Reshaping a nanobody against a response regulatory domain

Our starting design is a nanobody of 120 residues, modelled with its three binding loops and part of its framework against a largely helical face of the target, a response regulatory domain-containing protein from Rhizobiaceae.

The target sequence is: MTYKILIVEDQLLIALHIEDAVMALGHDVVGIAANSQDAMKYAQDCEIALVDVQLQDGITGPTIGAALAQSGATVLFMTANPDLLGEGVPGTLGVISKPIFDLELVGAIQFAADLRSGGDALAPERFKRFEN

The starting nanobody is: EVQLVESGGGLVQAGGSLRLSCAASGFTVSTSAMTWYRQAPGKEREWVAAISASGRTHYADSVKGRFTISRDNSKNTVYLQMNSLKPEDTAVYYCNVLAGLRGEPLSFYWGQGTQVTVSS

Folding the sequences together gives this model.
């Protein structure tokens, strides 16, 4: 299955690295957004969202993630600041803390895709699932 | 040790061209995403152009159609070809890479910068 993936990340080199991993797995990148205004343009168009907590417009990642999940996206967080998510964000999958190894990045993307496909899904060891 | 050394800056008249080089050591440019940034006096550093590990290129709107990022894997070097230069392109230009040491998580590395001055 090819999924439409949104990258919400304000550090461009990190966003491009994620983009390379997404496309290598056979998925589409619908956009790279660095703030909430740009991210929400894709709310009706993304199936999976990879979201950082701290962005150009502050600690807006949790709100973005919740809104995208409400619109039907499978949302996971990739952030240096996982504590800002507390016990989790309703409707979202969970978080993996930065810095991320390449295998963990690939594994997290594959996990989100497998869950959407209804298959068996294995999260990376450092991925913390939220209870929802 | 990752090192980035920018060169090719200088003084040029408006409408002219310069080619910046970012020579890399300690990692392979073909496996890393790299970005050119610039910082004008009194302004924040802004990105200009980027090349992904797979070779996809991205440009800021202010330089689209005038600047071209490229790389030469045999020289382990990334270039910024700057055409149709304007006085507002005057800045210190930096290259930046996201690279991994010894199989560790990726980290950012910066060069020291090269000055570009565009006279009217």
């Amino acid at each position: 299955m090819t999924y439409k993936i949104l990258i919400v990340e304000d550090q461009l080199l990190i966003a491009l690295h994620i983009e390379d991993a997404v496309m290598a797995l056979g998925h589409d990148v619908v956009g790279i957004a660095a703030n909430s205004q740009d991210a929400m343009k894709y709310a009706q168009d993304c199936e999976i969202a990879l979201v950082d907590v701290q962005l150009q417009d502050g600690i807006t990642g949790p709100t973005i993630g919740a809104a995208l999940a409400q619109s039907g996206a499978t949302v996971l967080f990739m952030t240096a600041n996982p504590d800002l998510l507390g016990e989790g964000v309703p409707g979202t999958l969970g978080v993996i803390s930065k810095p991320i190894f390449d295998l963990e990045l690939v594994g997290a993307i594959q996990f989100a895709a497998d869950l959407r496909s209804g298959g068996d899904a294995l999260a990376p060891e450092r991925f913390k699932r939220f209870e929802n | 040790e990752v090192q980035l050394v920018e060169s090719g800056g200088g003084l040029v008249q408006a409408g002219g061209s310069l080619r910046l080089s970012c020579a890399a050591s300690g990692f392979t440019v073909s496996t890393s995403a790299m970005t050119w940034y610039r910082q004008a006096p009194g302004k924040e550093r802004e990105w200009v152009a980027a090349i992904s590990a797979s070779g996809r290129t991205h440009y800021a709107d202010s330089v689209k159609g005038r600047f071209t990022i490229s790389r030469d894997n045999s020289k382990n070097t990334v270039y910024l070809q700057m055409n149709s230069l304007k006085p507002e392109d005057t800045a210190v230009y930096y290259c930046n890479v996201l690279a991994g040491l010894r199989g560790e998580p990726l980290s950012f590395y910066w060069g020291q910068g090269t000055q570009v001055t565009v006279s009217s």

Every structure and binding outcome here comes from computational prediction, and none from measurement. Residues are numbered sequentially along each chain, not by an antibody numbering scheme.

One target helix supplies much of the site, with hydrophobic L12, L13, I14 and L16 followed by H17, the acidic E19 and D20, and M23. In the nanobody's CDR1, A33 rests on target L16 and T35 on target L13, while framework W47 covers target L12. In CDR2, S52, S54 and the backbone of A53 hydrogen bond to target D20, H58 lies against target L16, and R56 forms a salt bridge with target E19 and leans on M23.

From CDR3, N96 meets target L13, L98 spans target L13, I14 and H17, and F108 covers target Q11, L13 and I14. The nanobody's L106 also touches target H17, and its P105 reaches P99 and F101 in a target loop. This design is our first baseline, the running best on which each trial is built and against which it is judged.

Trial 1 changes T to Y at position 35 and E to R at position 104. Predicted binding is much weaker, and the variant cannot be placed reliably on the target. The small T35 sat against target L13, where a tyrosine ring may not fit. The nanobody's E104 only grazed target F101, but reversing its charge could matter too, so we cannot separate the two effects.

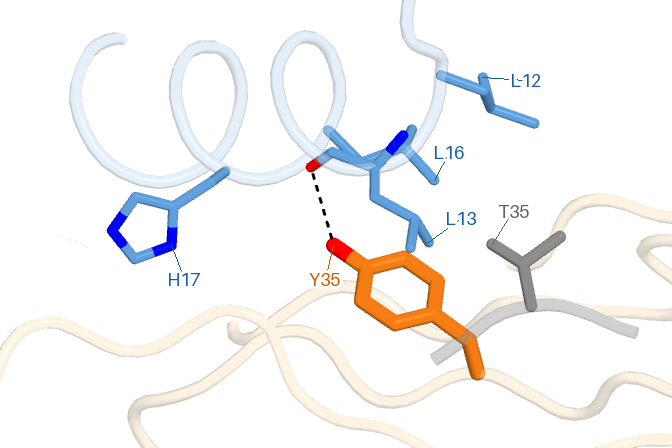
T to Y at position 35 beside target L12, L13, L16 and H17, with the old side chain in gray, the new one in orange and target residues in blue. Each close-up shows one of several predicted models, with close polar atoms joined by dashes; some don't hold up in repeat predictions, and the text doesn't count them.

Trial 2 replaces N with I at position 96, in CDR3, and predicted binding is essentially unchanged. Isoleucine lies against target L13 as asparagine did, and the nanobody's A50 picks up a contact with target L12. We might expect a hydrophobic side chain to suit a leucine neighbor, but it brings no evident benefit here. The baseline keeps N96.

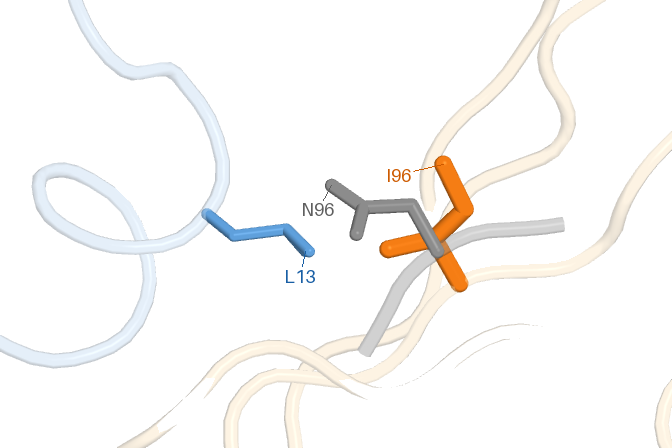
N to I at position 96, next to target L13.

In trial 3 we have L to I at position 98 and F to L at position 108. Together they are predicted to weaken binding severely, leaving no dependable model of the complex. Both original residues covered target L13 and I14. The replacements remain hydrophobic, but isoleucine branches closer to the backbone and leucine lacks the broad aromatic face. That suggests shape matters on this patch, although either substitution could be responsible.

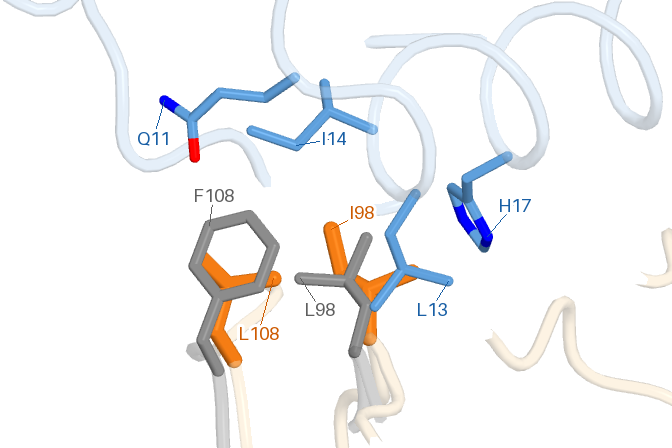
L to I at position 98 and F to L at position 108, with target Q11, L13, I14 and H17.

Trial 4 combines T to L at position 35 with S to R at position 52. Predicted binding is far weaker, with no convincing placement of the nanobody. Leucine could in principle suit target L13, which T35 touched, and arginine could pair with target D20, which S52 hydrogen bonded. Both are larger than what they replace, however, and complementary chemistry is of little use if there is no room for it.

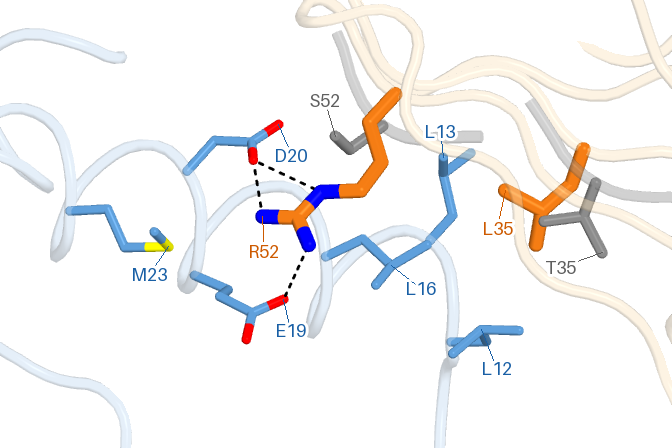
T to L at position 35 and S to R at position 52, among target L12, L13, L16, E19, D20 and M23.

Trial 5 takes A to L at position 33 and A to V at position 53, and the pair is predicted to weaken binding sharply. The binding mode becomes uncertain. The nanobody's A33 rested on target L16, and A53 brought its backbone close enough to bond to target D20. Branched side chains at either place might push the loops away from the helix.

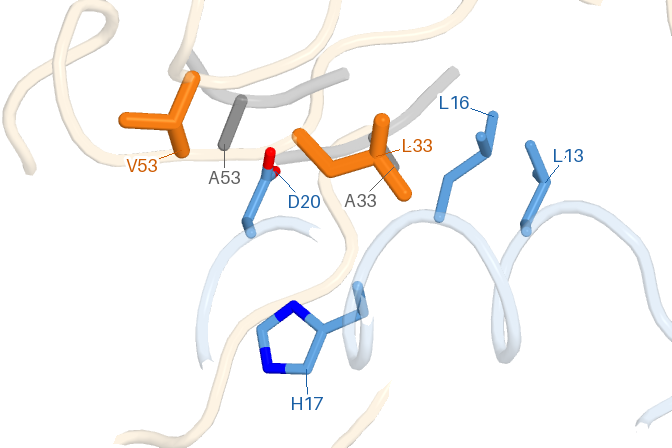
A to L at position 33 and A to V at position 53, near target L13, L16, H17 and D20.

Trial 6 is a single substitution, L to H at position 98. Predicted binding is weaker. Histidine still reaches target L13 and I14 but loses the contact that leucine made with target H17. A flat, polar ring is probably a poorer match for this largely hydrophobic surface, and this time we can assign the loss to one position.

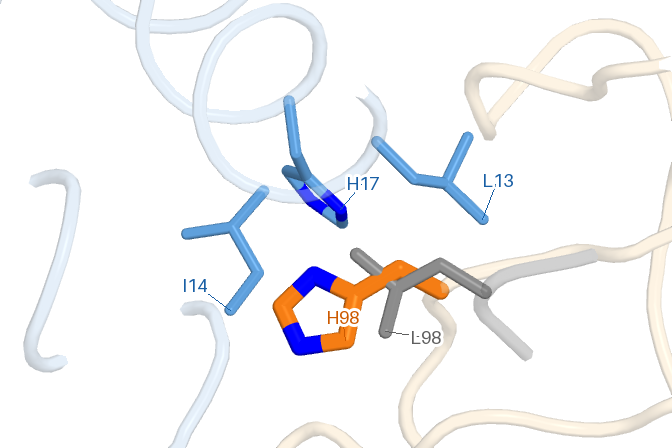
L to H at position 98, facing target L13, I14 and H17.

Trial 7 changes F to W at position 108, which is predicted to weaken binding. Tryptophan stays on target L13 and I14 but gives up the contact with target Q11. The larger ring finds no new partner, so I would infer that phenylalanine simply fits this spot better.

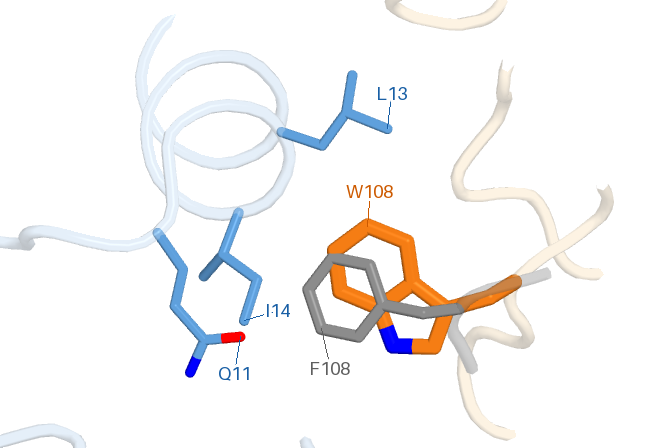
F to W at position 108, with target Q11, L13 and I14.

Trial 8 brings M to Y at position 34 and A to F at position 50. Here predicted binding is much weaker, and no trustworthy complex emerges. The nanobody's M34 only brushed target L13, and A50 only brushed target L12 and L16. Light contact need not mean spare room. The methionine at this position usually points into a nanobody's core, so tyrosine may disturb the fold, while phenylalanine at 50 may crowd the helix.

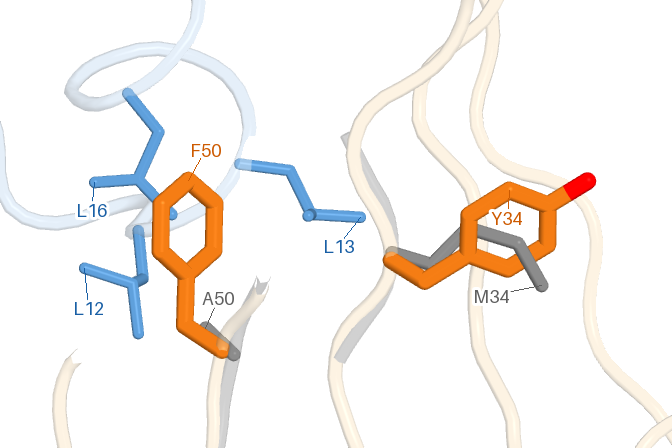
A to F at position 50 and M to Y at position 34, overlaid on the earlier design's pose near target L12, L13 and L16.

Trial 9 pairs S to Y at position 52 with F to L at position 108. The result is far weaker predicted binding and an unresolved orientation. One substitution puts a bulky ring where serine bonded to target D20, and the other removes the ring covering target Q11, L13 and I14. Leucine at 108 has now appeared twice, each time with a companion, so its own cost remains unknown.

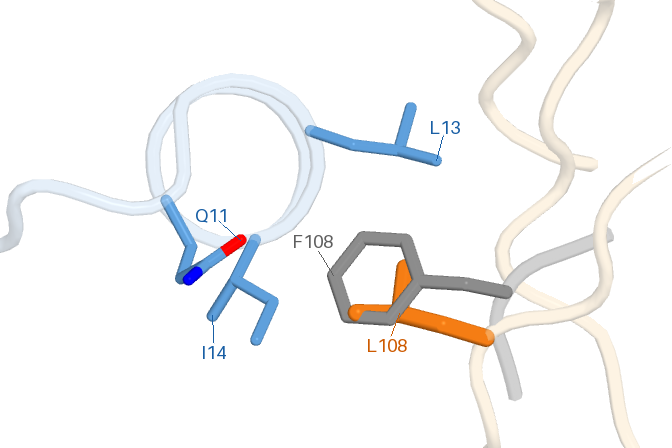
F to L at position 108, beside target Q11, L13 and I14.

In trial 10, M goes to P at position 34 and L to E at position 98. This is predicted to weaken binding greatly, and the nanobody has no well-defined position. Glutamate brings a charge to where leucine covered target L13, I14 and H17. Proline, replacing a residue that scarcely met target L13, removes a backbone hydrogen bond donor and may distort the strand. Either could account for the loss.

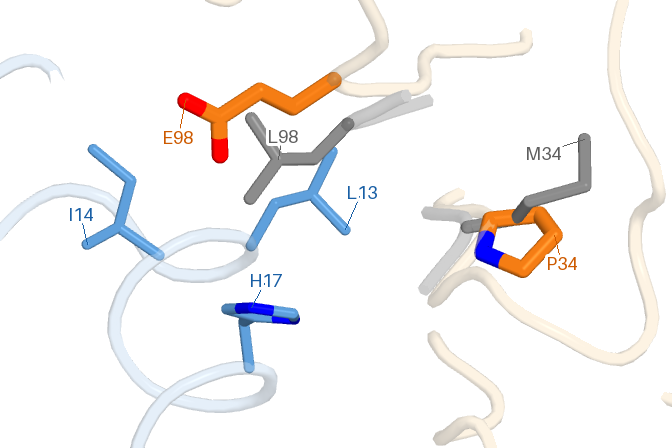
L to E at position 98 and M to P at position 34, superimposed on the earlier design's pose with target L13, I14 and H17.

Trial 11 changes S to A at position 32 and H to Y at position 58. Predicted binding is stronger. Tyrosine keeps histidine's contact with target L16 and adds a hydrogen bond to target E19, plausibly because its ring can cover the leucine while its hydroxyl reaches the acid. Meanwhile, the nanobody's S52 loses its hydrogen bond to target D20. Position 32 has no consistent target contact before or after, so tyrosine is the more visible explanation, though it is not tested alone. Both substitutions enter the baseline.

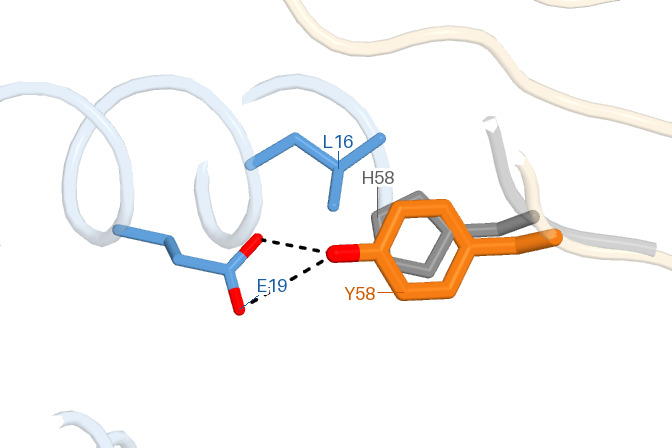
H to Y at position 58, with target L16 and E19.

Trial 12 makes E to G at position 104 and F to D at position 108, and predicted binding is weaker. Glycine skims target F101 and D102, little different from glutamate's marginal contact with F101. Aspartate, though, only grazes target L13, where phenylalanine covered Q11, L13 and I14. Losing that hydrophobic cover is the likelier cause.

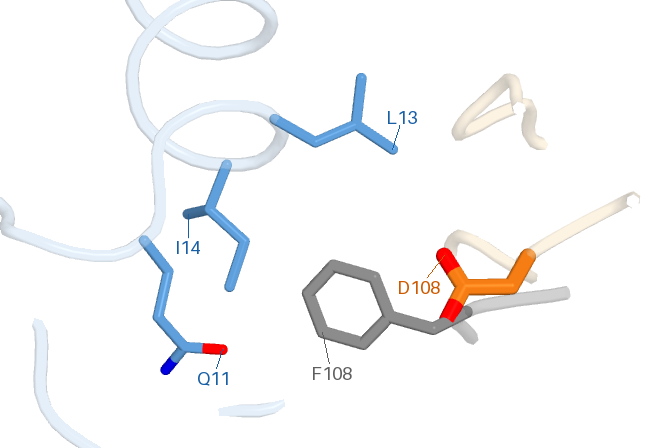
F to D at position 108, near target Q11, L13 and I14.

Trial 13 changes L to G at position 98. On its own, this is predicted to weaken binding drastically, and the complex can no longer be modelled with confidence. Glycine removes the whole side chain that bridged target L13, I14 and H17, and it may also loosen CDR3. Taken with the histidine result, this points to the nanobody's L98 as an anchor.

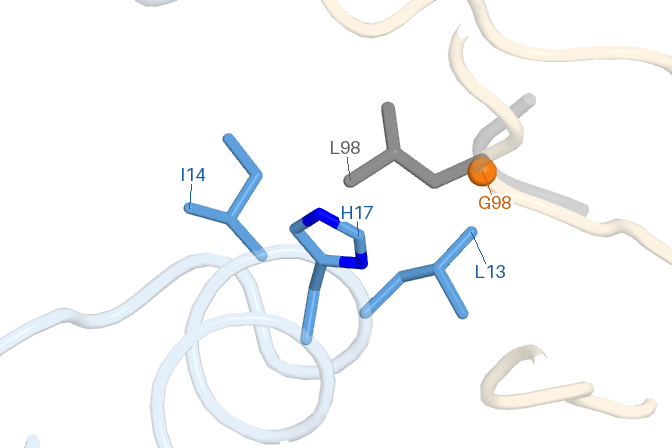
L to G at position 98, opposite target L13, I14 and H17.

Trial 14 substitutes S to F at position 52. Predicted binding is much weaker, again without a credible docked arrangement. In this baseline S52 has only slight contact with target D20, so a lost hydrogen bond is an unlikely explanation. Lack of space is more plausible, and it also fits the variants carrying arginine or tyrosine here.

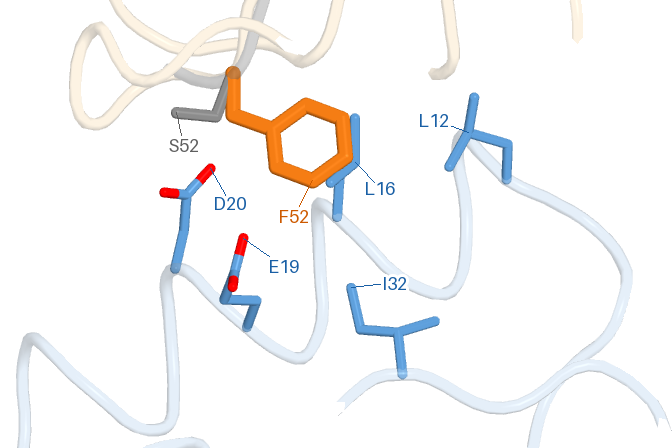
S to F at position 52, laid over the earlier design's pose with target L12, L16, E19, D20 and I32.

Trial 15 changes L to P at position 106, and this is predicted to strengthen binding. Proline sits against target H17 just as leucine did, so the contacts do not explain the gain. One possibility is that a second proline, next to the nanobody's P105, stiffens CDR3 in a useful shape. P106 joins the baseline.

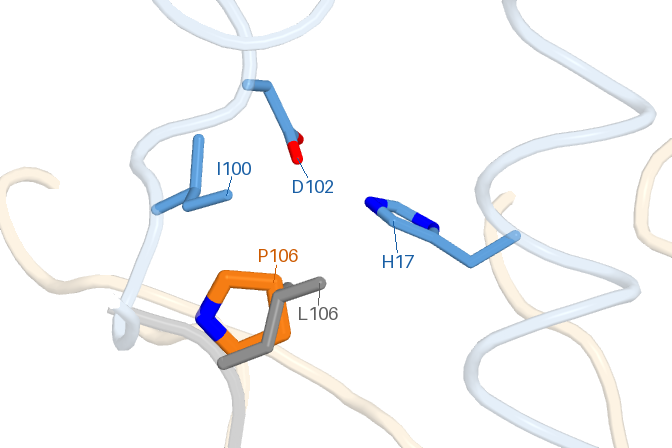
L to P at position 106, with target H17, I100 and D102.

In trial 16, E to Q at position 104 leaves predicted binding about level. Both side chains make only glancing contact with target F101. Removing the negative charge seems to matter little at this edge of the interface, and the baseline retains E104.

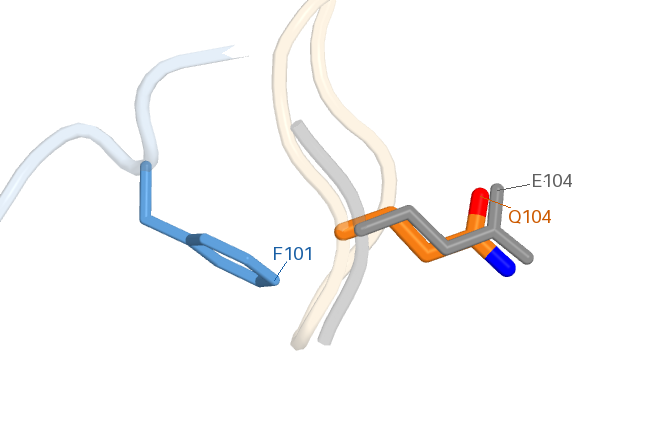
E to Q at position 104, beside target F101.

Trial 17 combines A to P at position 33 with G to S at position 100. Predicted binding comes out stronger. Alanine touched target L16, whereas proline nestles against target L13, L16 and H17. Its compact ring may fill a space that the longer leucine of trial 5 could not. The nanobody's S100 hydrogen bonds to target D102, where glycine had no lasting contact. Either or both could help, and both are carried forward.

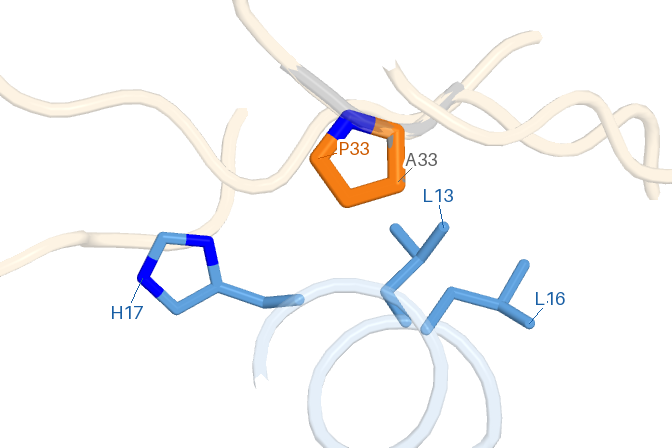
A to P at position 33, against target L13, L16 and H17.

Trial 18 changes S to G at position 54 and N to D at position 96, which together are predicted to strengthen binding. Glycine gives up serine's side-chain hydrogen bond to target D20 but keeps the backbone one. The nanobody's A53 now also rests against target D20, and its T35 gains contact with target L12, so glycine may let CDR2 settle closer. Aspartate touches target L13 as asparagine did, and the contacts show no reason for it to help. Both substitutions are kept.

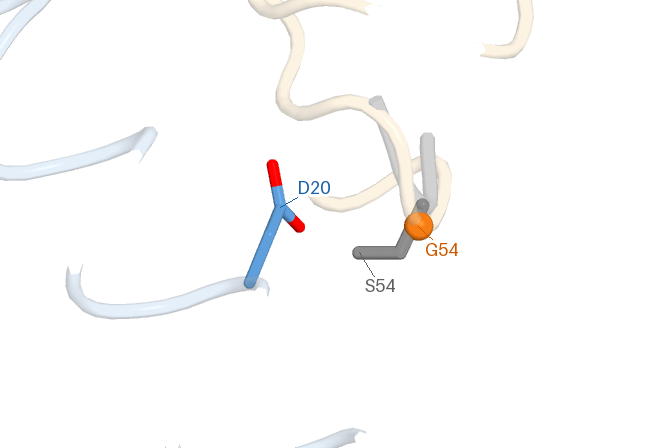
S to G at position 54, next to target D20.

That gives us the best design of the run, carrying A32, P33, G54, Y58, D96, S100 and P106. Its predicted binding is much stronger than that of the starting nanobody, and its interface is modelled with confidence.

The final sequence is: EVQLVESGGGLVQAGGSLRLSCAASGFTVSTAPMTWYRQAPGKEREWVAAISAGGRTYYADSVKGRFTISRDNSKNTVYLQMNSLKPEDTAVYYCDVLASLRGEPPSFYWGQGTQVTVSS

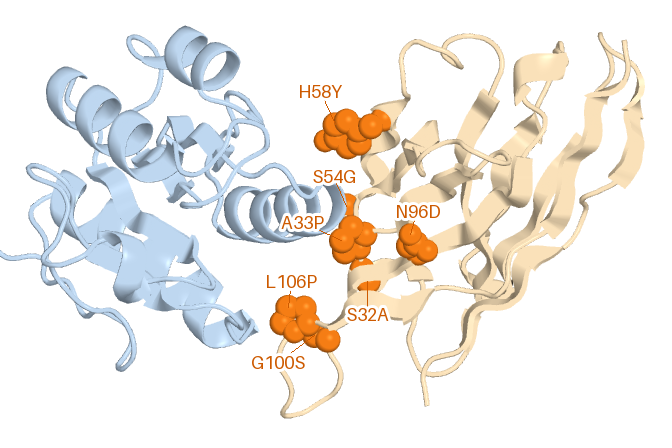
The whole final complex, with the target in pale blue, the nanobody in pale orange and side chains that differ from the start as orange spheres.

So what does this target want from a binder? The predictions favor closely fitted hydrophobic cover over its helix. On the nanobody, that means leucine at 98 across target L13, I14 and H17, and phenylalanine at 108 on target L13 and I14. Around these, the compact P33 and T35 and the framework W47 cover target L12, L13 and L16. Prolines at 105 and 106 meet the target's loop and its H17, respectively.

The target's acidic residues are best served, in these models, by well-placed polar partners. The nanobody's R56 and Y58 engage target E19, the backbones of A53 and G54 engage target D20, and S100 reaches target D102. Several of these features arrive in pairs, so their individual worth is uncertain. Nanobody position 96 accepts quite different side chains, and position 104 is indifferent to glutamate or glutamine.

The predictions argue against replacing the nanobody's L98 or F108, and against bulk at its position 52. Larger branched or aromatic residues at 33, 35, 50 and 53, and changes to M34, also look risky, though that evidence comes only from paired substitutions. What they favor is small side chains where the nanobody approaches the helix closely, shape-matched hydrophobic ones over the leucines, and hydrogen bond donors within reach of the acids.